Biochemist: What are we starting from? The target is a DUF3768 domain-containing protein from an uncultured Tateyamaria species.

Target sequence: MPDKATQIIQDANDRFRRGEPGILGQIVLTLGIAGTLEETGGAPLDVIAIVQAFDTFTEDDGPYGTHEFGSFQFAGEACFWKIDLYDNRLECGSPEATDLSKTTRVLTIMLASEY

Starting nanobody: DVQLVESGGGLVQPGGSLRLSCAASGRISSNNGMGWFRQAPGKEREFVVAIIGGRTIYDAVSLEGRFTISRDNAKNTVYLQINSLRPEDTAVYYCASLSNVIYNGGRLRYVPEYWGQGTLVTVSS

Here is the predicted structure of the unmutated complex.
Amino acid sequence: MPDKATQIIQDANDRFRRGEPGILGQIVLTLGIAGTLEETGGAPLDVIAIVQAFDTFTEDDGPYGTHEFGSFQFAGEACFWKIDLYDNRLECGSPEATDLSKTTRVLTIMLASEY
Amino acid sequence: DVQLVESGGGLVQPGGSLRLSCAASGRISSNNGMGWFRQAPGKEREFVVAIIGGRTIYDAVSLEGRFTISRDNAKNTVYLQINSLRPEDTAVYYCASLSNVIYNGGRLRYVPEYWGQGTLVTVSS
């Protein structure tokens, strides 16, 4: 069973990934994803919606159980998403990952070939 | 590493046209993004237009139709055609290679990685 710190981080990661308000962060699309969207005539929300709906976590996606990584398919391409936890200046890792007021998340969506 | 060298700036009359060039040294893959930015006197550098995977992406509606980006892969060169020039277009124009796109509030922001030295465009008033 994950400890309380892991569950706090997991809950915050899930809420941020789902687009819930009140969690500091930003979404980054790699150039590979942007190019795929241009080639297929898609919009950024098309790929973001898939990541928001993601619920198939496995041990390969994160051994600590924080829901910080996942793999999915988009437009026939193998893709990954990941969440990194930074300090609020985006300079270093978060000084306290369980403290939302000191943590800024970056959700990156990428082609698997870009990982 | 990539080195970028802009050229083609100069003095033009309002309503005129100008074509800027950005010659790149180093490998730029077909999926790498290239963009043009500009910095007017006393203002912050701002995005103008980008090309990713051979397709053009305009980020500012007011510039659409006046600014056209194109790429010549054989020459490893990106061009910016500027039409219907206005005095407000006076700025140093920079080309840049792009690394990522940030999605925030329904808008895309292209993140520069390498910059050229800039080329000055002056539109007489």

Structural biologist: The starting nanobody has no well-defined position on the target. All the structures here are models, and the binding outcomes are predicted from them rather than measured. Numbering runs sequentially along each chain, without an antibody scheme.

Biochemist: What does the first candidate, V101→A in the binder's CDR3, do?

Structural biologist: It is predicted to stabilize the complex greatly, and becomes the best design so far. The nanobody now settles into place, with the backbone of A101 hydrogen-bonded to that of target L29, on a strand. Backbone pairing needs a close approach, which the smaller side chain may make easier.

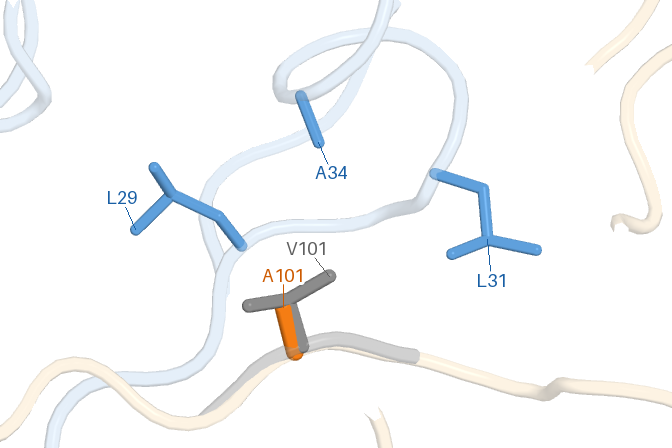
V101→A near target L29, L31 and A34, with the old side chain gray, the new one orange and target residues blue. Throughout, dashed lines are the polar contacts of just the one model drawn; the discussion ignores those that don't recur across predictions.

Biochemist: Keeping A101, what about L98→I + N100→D + Y103→F, all in CDR3?

Structural biologist: That combination is computed to be highly unfavorable, so it is dropped. Yet the contacts persist: binder 98 still lies against target L31, and 100 against V28. F103 keeps the tyrosine's backbone bond to target I27 and its packing with I27, P44 and I48, adding L45. These contacts don't explain the loss, and no single substitution can be blamed.

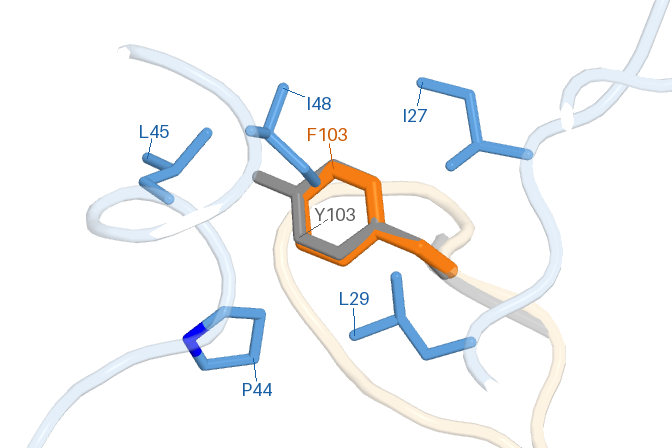
Y103→F with target I27, L29, P44, L45 and I48.

Biochemist: And L108→P, farther along CDR3?

Structural biologist: It is predicted to destabilize the complex severely. Binder L108 rests on a nonpolar patch formed by target L29, A34 and P44, whereas the proline variant has no reliable placement. Proline has less reach and constrains the backbone, either of which could matter.

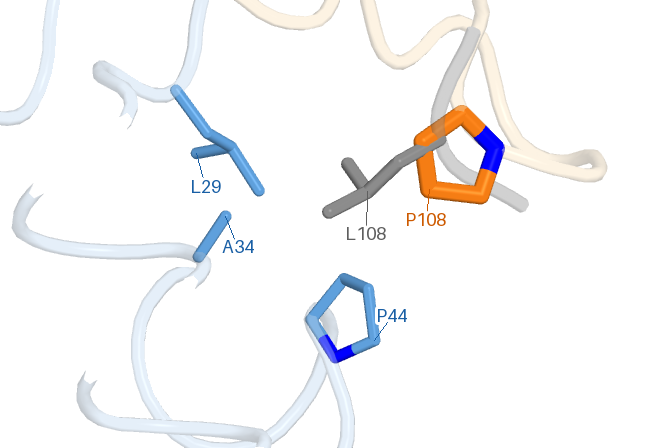
L108→P with target L29, A34 and P44.

Biochemist: How does N31→D + S99→K + A101→V fare?

Structural biologist: It is computed to be unfavorable. In CDR1, binder N31 grazes target L31 and E114, while aspartate makes no consistent contact. Position 99, in CDR3, brushes target L31 with either side chain. V101 keeps the backbone bond to L29, so valine can evidently permit that pairing. However, binder L108 loses its packing on target L29, and binder Y110 on L31. The loop may sit less snugly, though the cause isn't isolated.

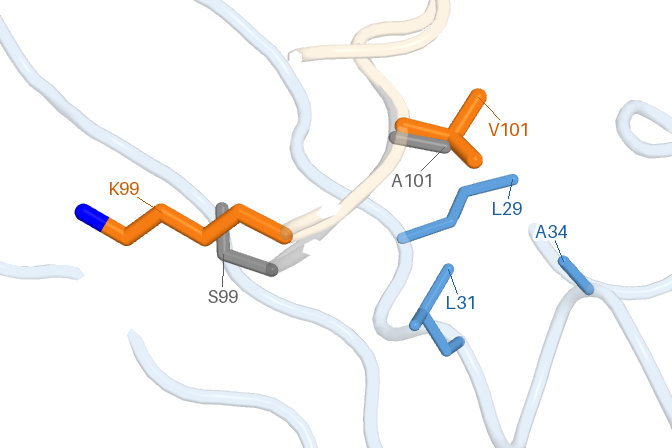
A101→V and S99→K with target L29, L31 and A34.

Biochemist: What happens with N32→S in CDR1?

Structural biologist: Predicted stability is essentially unchanged, and we keep asparagine. Both small polar residues only skim target L31. Elsewhere, binder R55 loses its salt bridge to target E39 without apparent cost, suggesting that this charge pair contributes little.

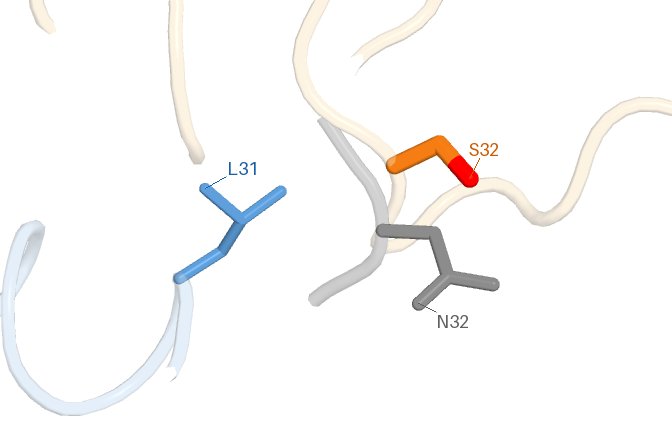
N32→S beside target L31.

Biochemist: And its neighbor, N31→M?

Structural biologist: That is computed to be neutral and isn't adopted. The asparagine's faint contacts with target L31 and E114 disappear, and methionine finds no lasting partner. A longer nonpolar side chain presumably offers little without a surface to rest against.

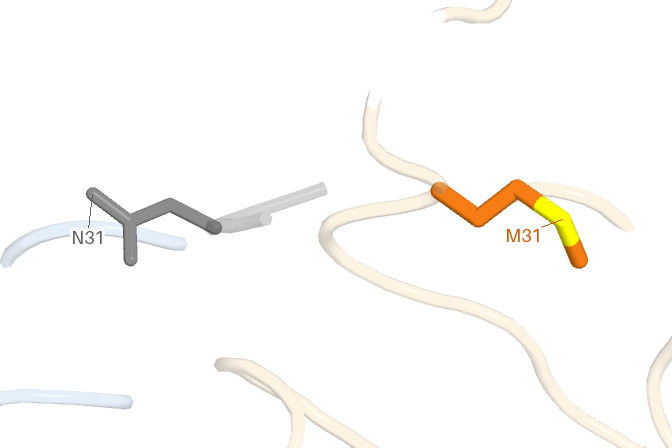
N31→M, with the old binder laid onto the new pose and no target residue near enough to draw.

Biochemist: What about L108→G?

Structural biologist: A large destabilization of the complex is predicted. Glycine removes the side chain that covers target L29, A34 and P44, and the nanobody's position becomes uncertain. Since flexible glycine and rigid proline both fare badly, the likeliest common cause is the loss of leucine's nonpolar packing.

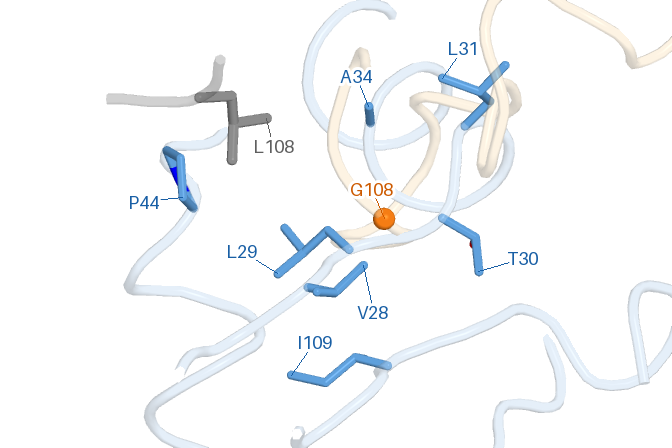
L108→G laid onto the earlier design's pose, with target residues including L29, A34 and P44.

Biochemist: Next is G33→E in CDR1 with L98→Y + S99→W in CDR3. What comes of it?

Structural biologist: Together they are computed to be very unfavorable. All three original residues lie by target L31, binder L98 packing against it and the others just touching. With the larger replacements, no dependable pose emerges. Crowding around that leucine is plausible, as is a penalty for placing a charge beside it, but the effects can't be separated.

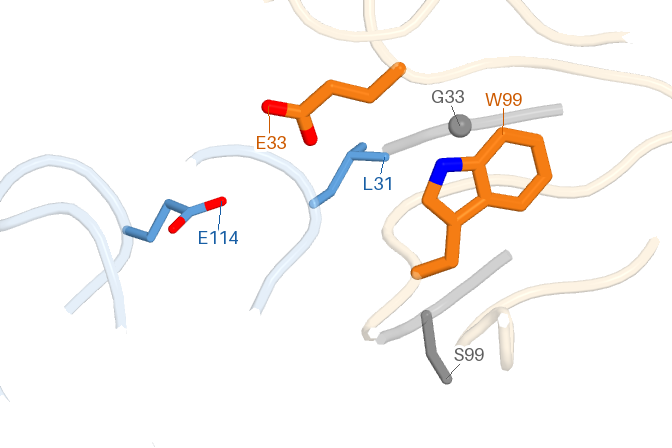
S99→W and G33→E with target L31 and E114.

Biochemist: What does L98→G do alone?

Structural biologist: It is predicted to destabilize the complex sharply. The leucine-to-leucine contact with target L31 is gone, and so is any clear docking position. Binder L98 probably helps bury that helical residue, and may also support the shape of CDR3.

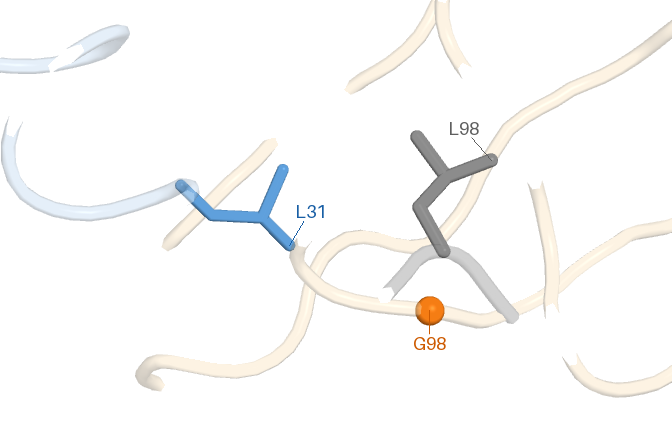
L98→G laid onto the earlier design's pose, beside target L31.

Biochemist: And L98→I alone?

Structural biologist: This is computed to be unfavorable, though less so than glycine. Isoleucine still packs against target L31 and matches leucine in size, but branches closer to the backbone. I infer that shape matters here as well as hydrophobicity. It may also account for part of the loss in the earlier combination containing I98.

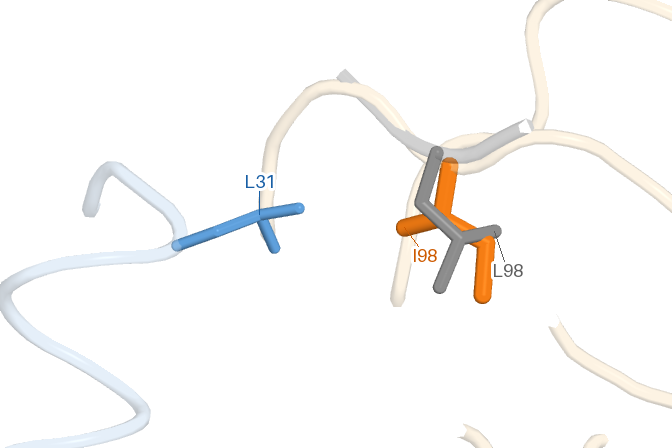
L98→I beside target L31.

Biochemist: Moving to CDR2, how does R55→I turn out?

Structural biologist: It is predicted to stabilize the complex, and joins A101 in the best design so far. Arginine lies against target E39 and forms a salt bridge with it. Isoleucine gives up that bridge but covers more of the helix, touching G35, E38 and E39. Exposed salt bridges often gain little because they compete with water. A compact nonpolar group may do better by nestling against the glycine and the glutamates' carbon stems.

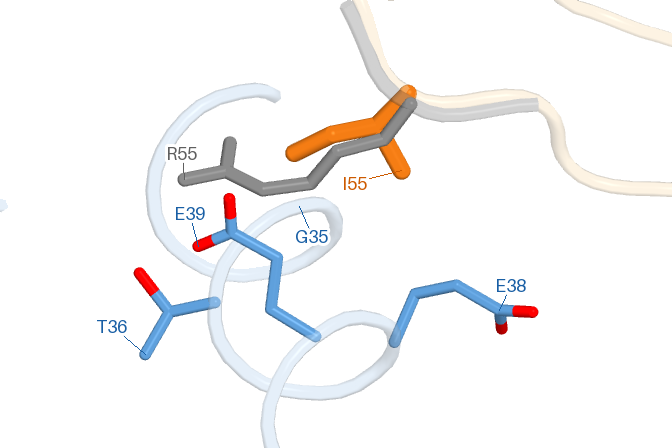
R55→I with target G35, T36, E38 and E39.

Biochemist: On that background, what about N32→D + Y58→R + S99→K, one in each CDR?

Structural biologist: The set is computed to be favorable, and all three enter the best design so far. The contacts don't show why. Binder 32 and 58 have no persistent target partner before or after, 99 still only grazes target L31, and binder L108 loses its contact with target A34. Longer-range electrostatics or loop shape could contribute, but no substitution earns individual credit. K99 also appears in an unfavorable combination earlier.

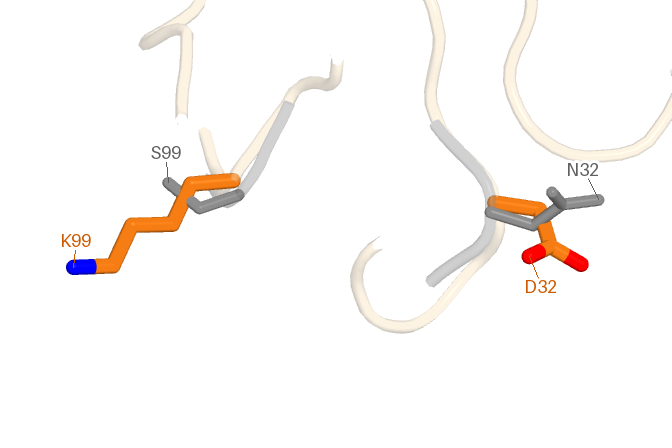
S99→K and N32→D, with no target residue near enough to draw.

Biochemist: What does Y103→F do by itself?

Structural biologist: It leaves predicted stability about where it is, so tyrosine stays. Phenylalanine preserves the backbone bond to target I27 and the packing with I27, P44 and I48. It also reaches L45, and binder I102 picks up target Q26, without a net benefit. The ring appears to do the packing, with the hydroxyl dispensable.

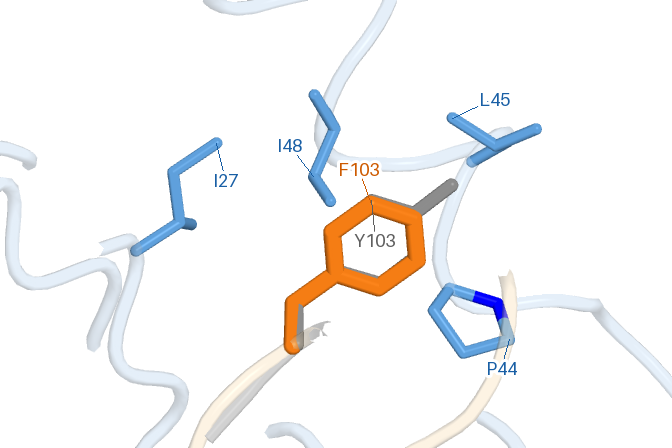
Y103→F with target I27, P44, L45 and I48.

Biochemist: And G33→N in CDR1?

Structural biologist: That is predicted to destabilize the complex. Asparagine packs on target L31, which glycine hardly reaches, and binder L108 regains target A34. More contact therefore need not mean a better design. A polar amide may be poorly suited to that leucine, or the loop may need glycine's backbone freedom.

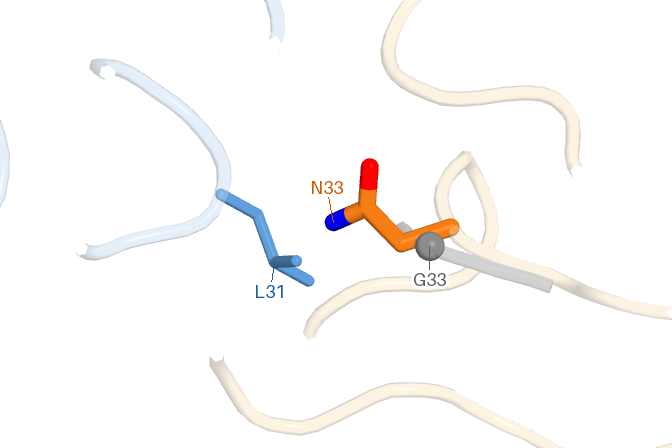
G33→N beside target L31.

Biochemist: How about N31→D + Y103→H + L108→G?

Structural biologist: The computed effect is strongly unfavorable. In the best design so far, binder N31 packs on target L31 and hydrogen-bonds to E114, Y103 engages I27, P44 and I48, and L108 covers L29 and P44. The variant has no trustworthy pose. Aspartate could repel E114, and histidine is a smaller, more polar ring. But G108 alone disrupts the earlier design, so the other two can't be judged here.

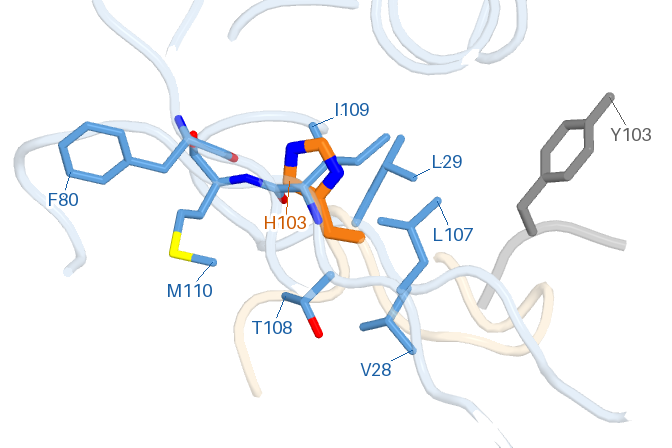
Y103→H laid onto the earlier design's pose, with target residues including V28, L29, F80 and I109.

Biochemist: What is the result of S30→L in CDR1 with N100→H + A101→S in CDR3?

Structural biologist: They are predicted to destabilize the complex greatly. Binder S30 has no regular target contact, but N100 packs on target V28 and A101 pairs with L29. After the substitutions, the nanobody can't be placed with confidence. A bulkier 100 or a polar 101 might disturb the strand pairing, although neither is tested alone.

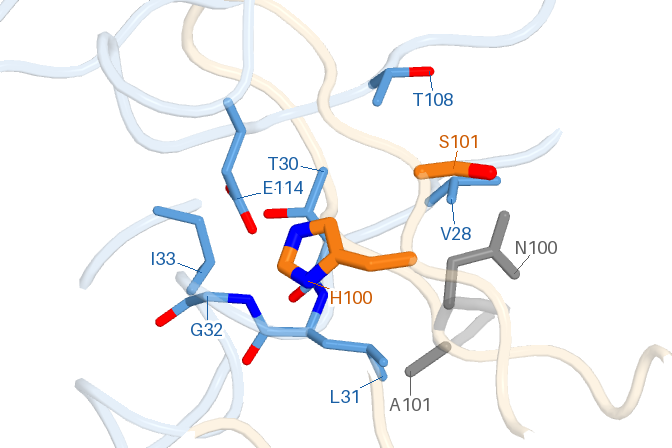
N100→H and A101→S laid onto the earlier design's pose, with target residues including V28, T30 and L31.

Biochemist: And T56→N in CDR2?

Structural biologist: It is computed to be about neutral, so threonine remains. Either residue makes only glancing contact with target E38, as expected for polar groups at the interface's edge. Binder L108 recovers its contact with target A34, again without improving the prediction.

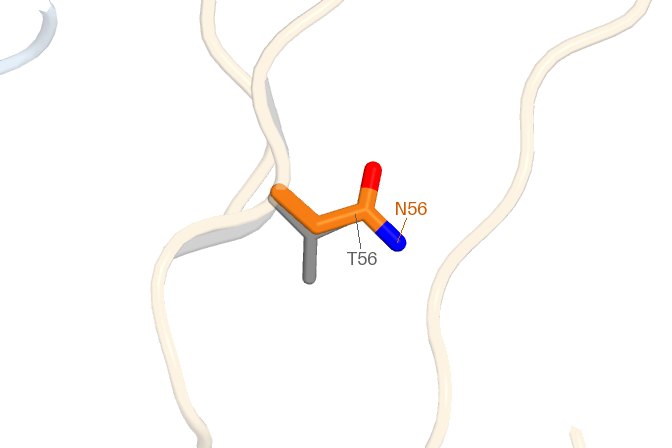
T56→N, with no target residue near enough to draw.

Biochemist: Which design comes out best overall?

Structural biologist: The one carrying N32→D + R55→I + Y58→R + S99→K + V101→A. It has a confidently modeled interface and is predicted to form a far more stable complex than the starting nanobody.

Final sequence: DVQLVESGGGLVQPGGSLRLSCAASGRISSNDGMGWFRQAPGKEREFVVAIIGGITIRDAVSLEGRFTISRDNAKNTVYLQINSLRPEDTAVYYCASLKNAIYNGGRLRYVPEYWGQGTLVTVSS

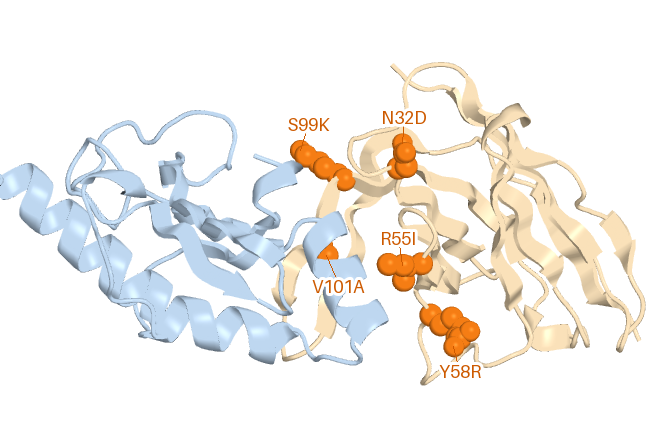
The whole final complex, with the target pale blue, the binder pale orange and side chains that differ from the start shown as orange spheres.

Biochemist: So what does this target want from a binder?

Structural biologist: The predictions favor a CDR3 that pairs with the target's strand and covers the nonpolar surface beside it. Binder 101 and 103 make backbone hydrogen bonds to target L29 and I27, with N100 lying on V28. Small alanine is preferred at 101, and either tyrosine or phenylalanine serves at 103, against I27, P44 and I48. Leucine is favored at 108, over L29 and P44.

Target L31 is the other focus, surrounded by binder N31, I52, L98 and Y110, with leucine the preferred shape at 98. N31 also hydrogen-bonds to target E114, and Y110 reaches A34, though I52 and Y110 are never varied. Along the target's helix, the models prefer isoleucine to arginine at binder 55, with I57 alongside on E38. D32, R58 and K99 are supported only as a set.

The predictions argue against glycine or proline at 108, glycine or isoleucine at 98, and enlarging G33 to asparagine. They favor close-fitting nonpolar side chains around the backbone pairing, and give little reason to add a contact or a salt bridge for its own sake.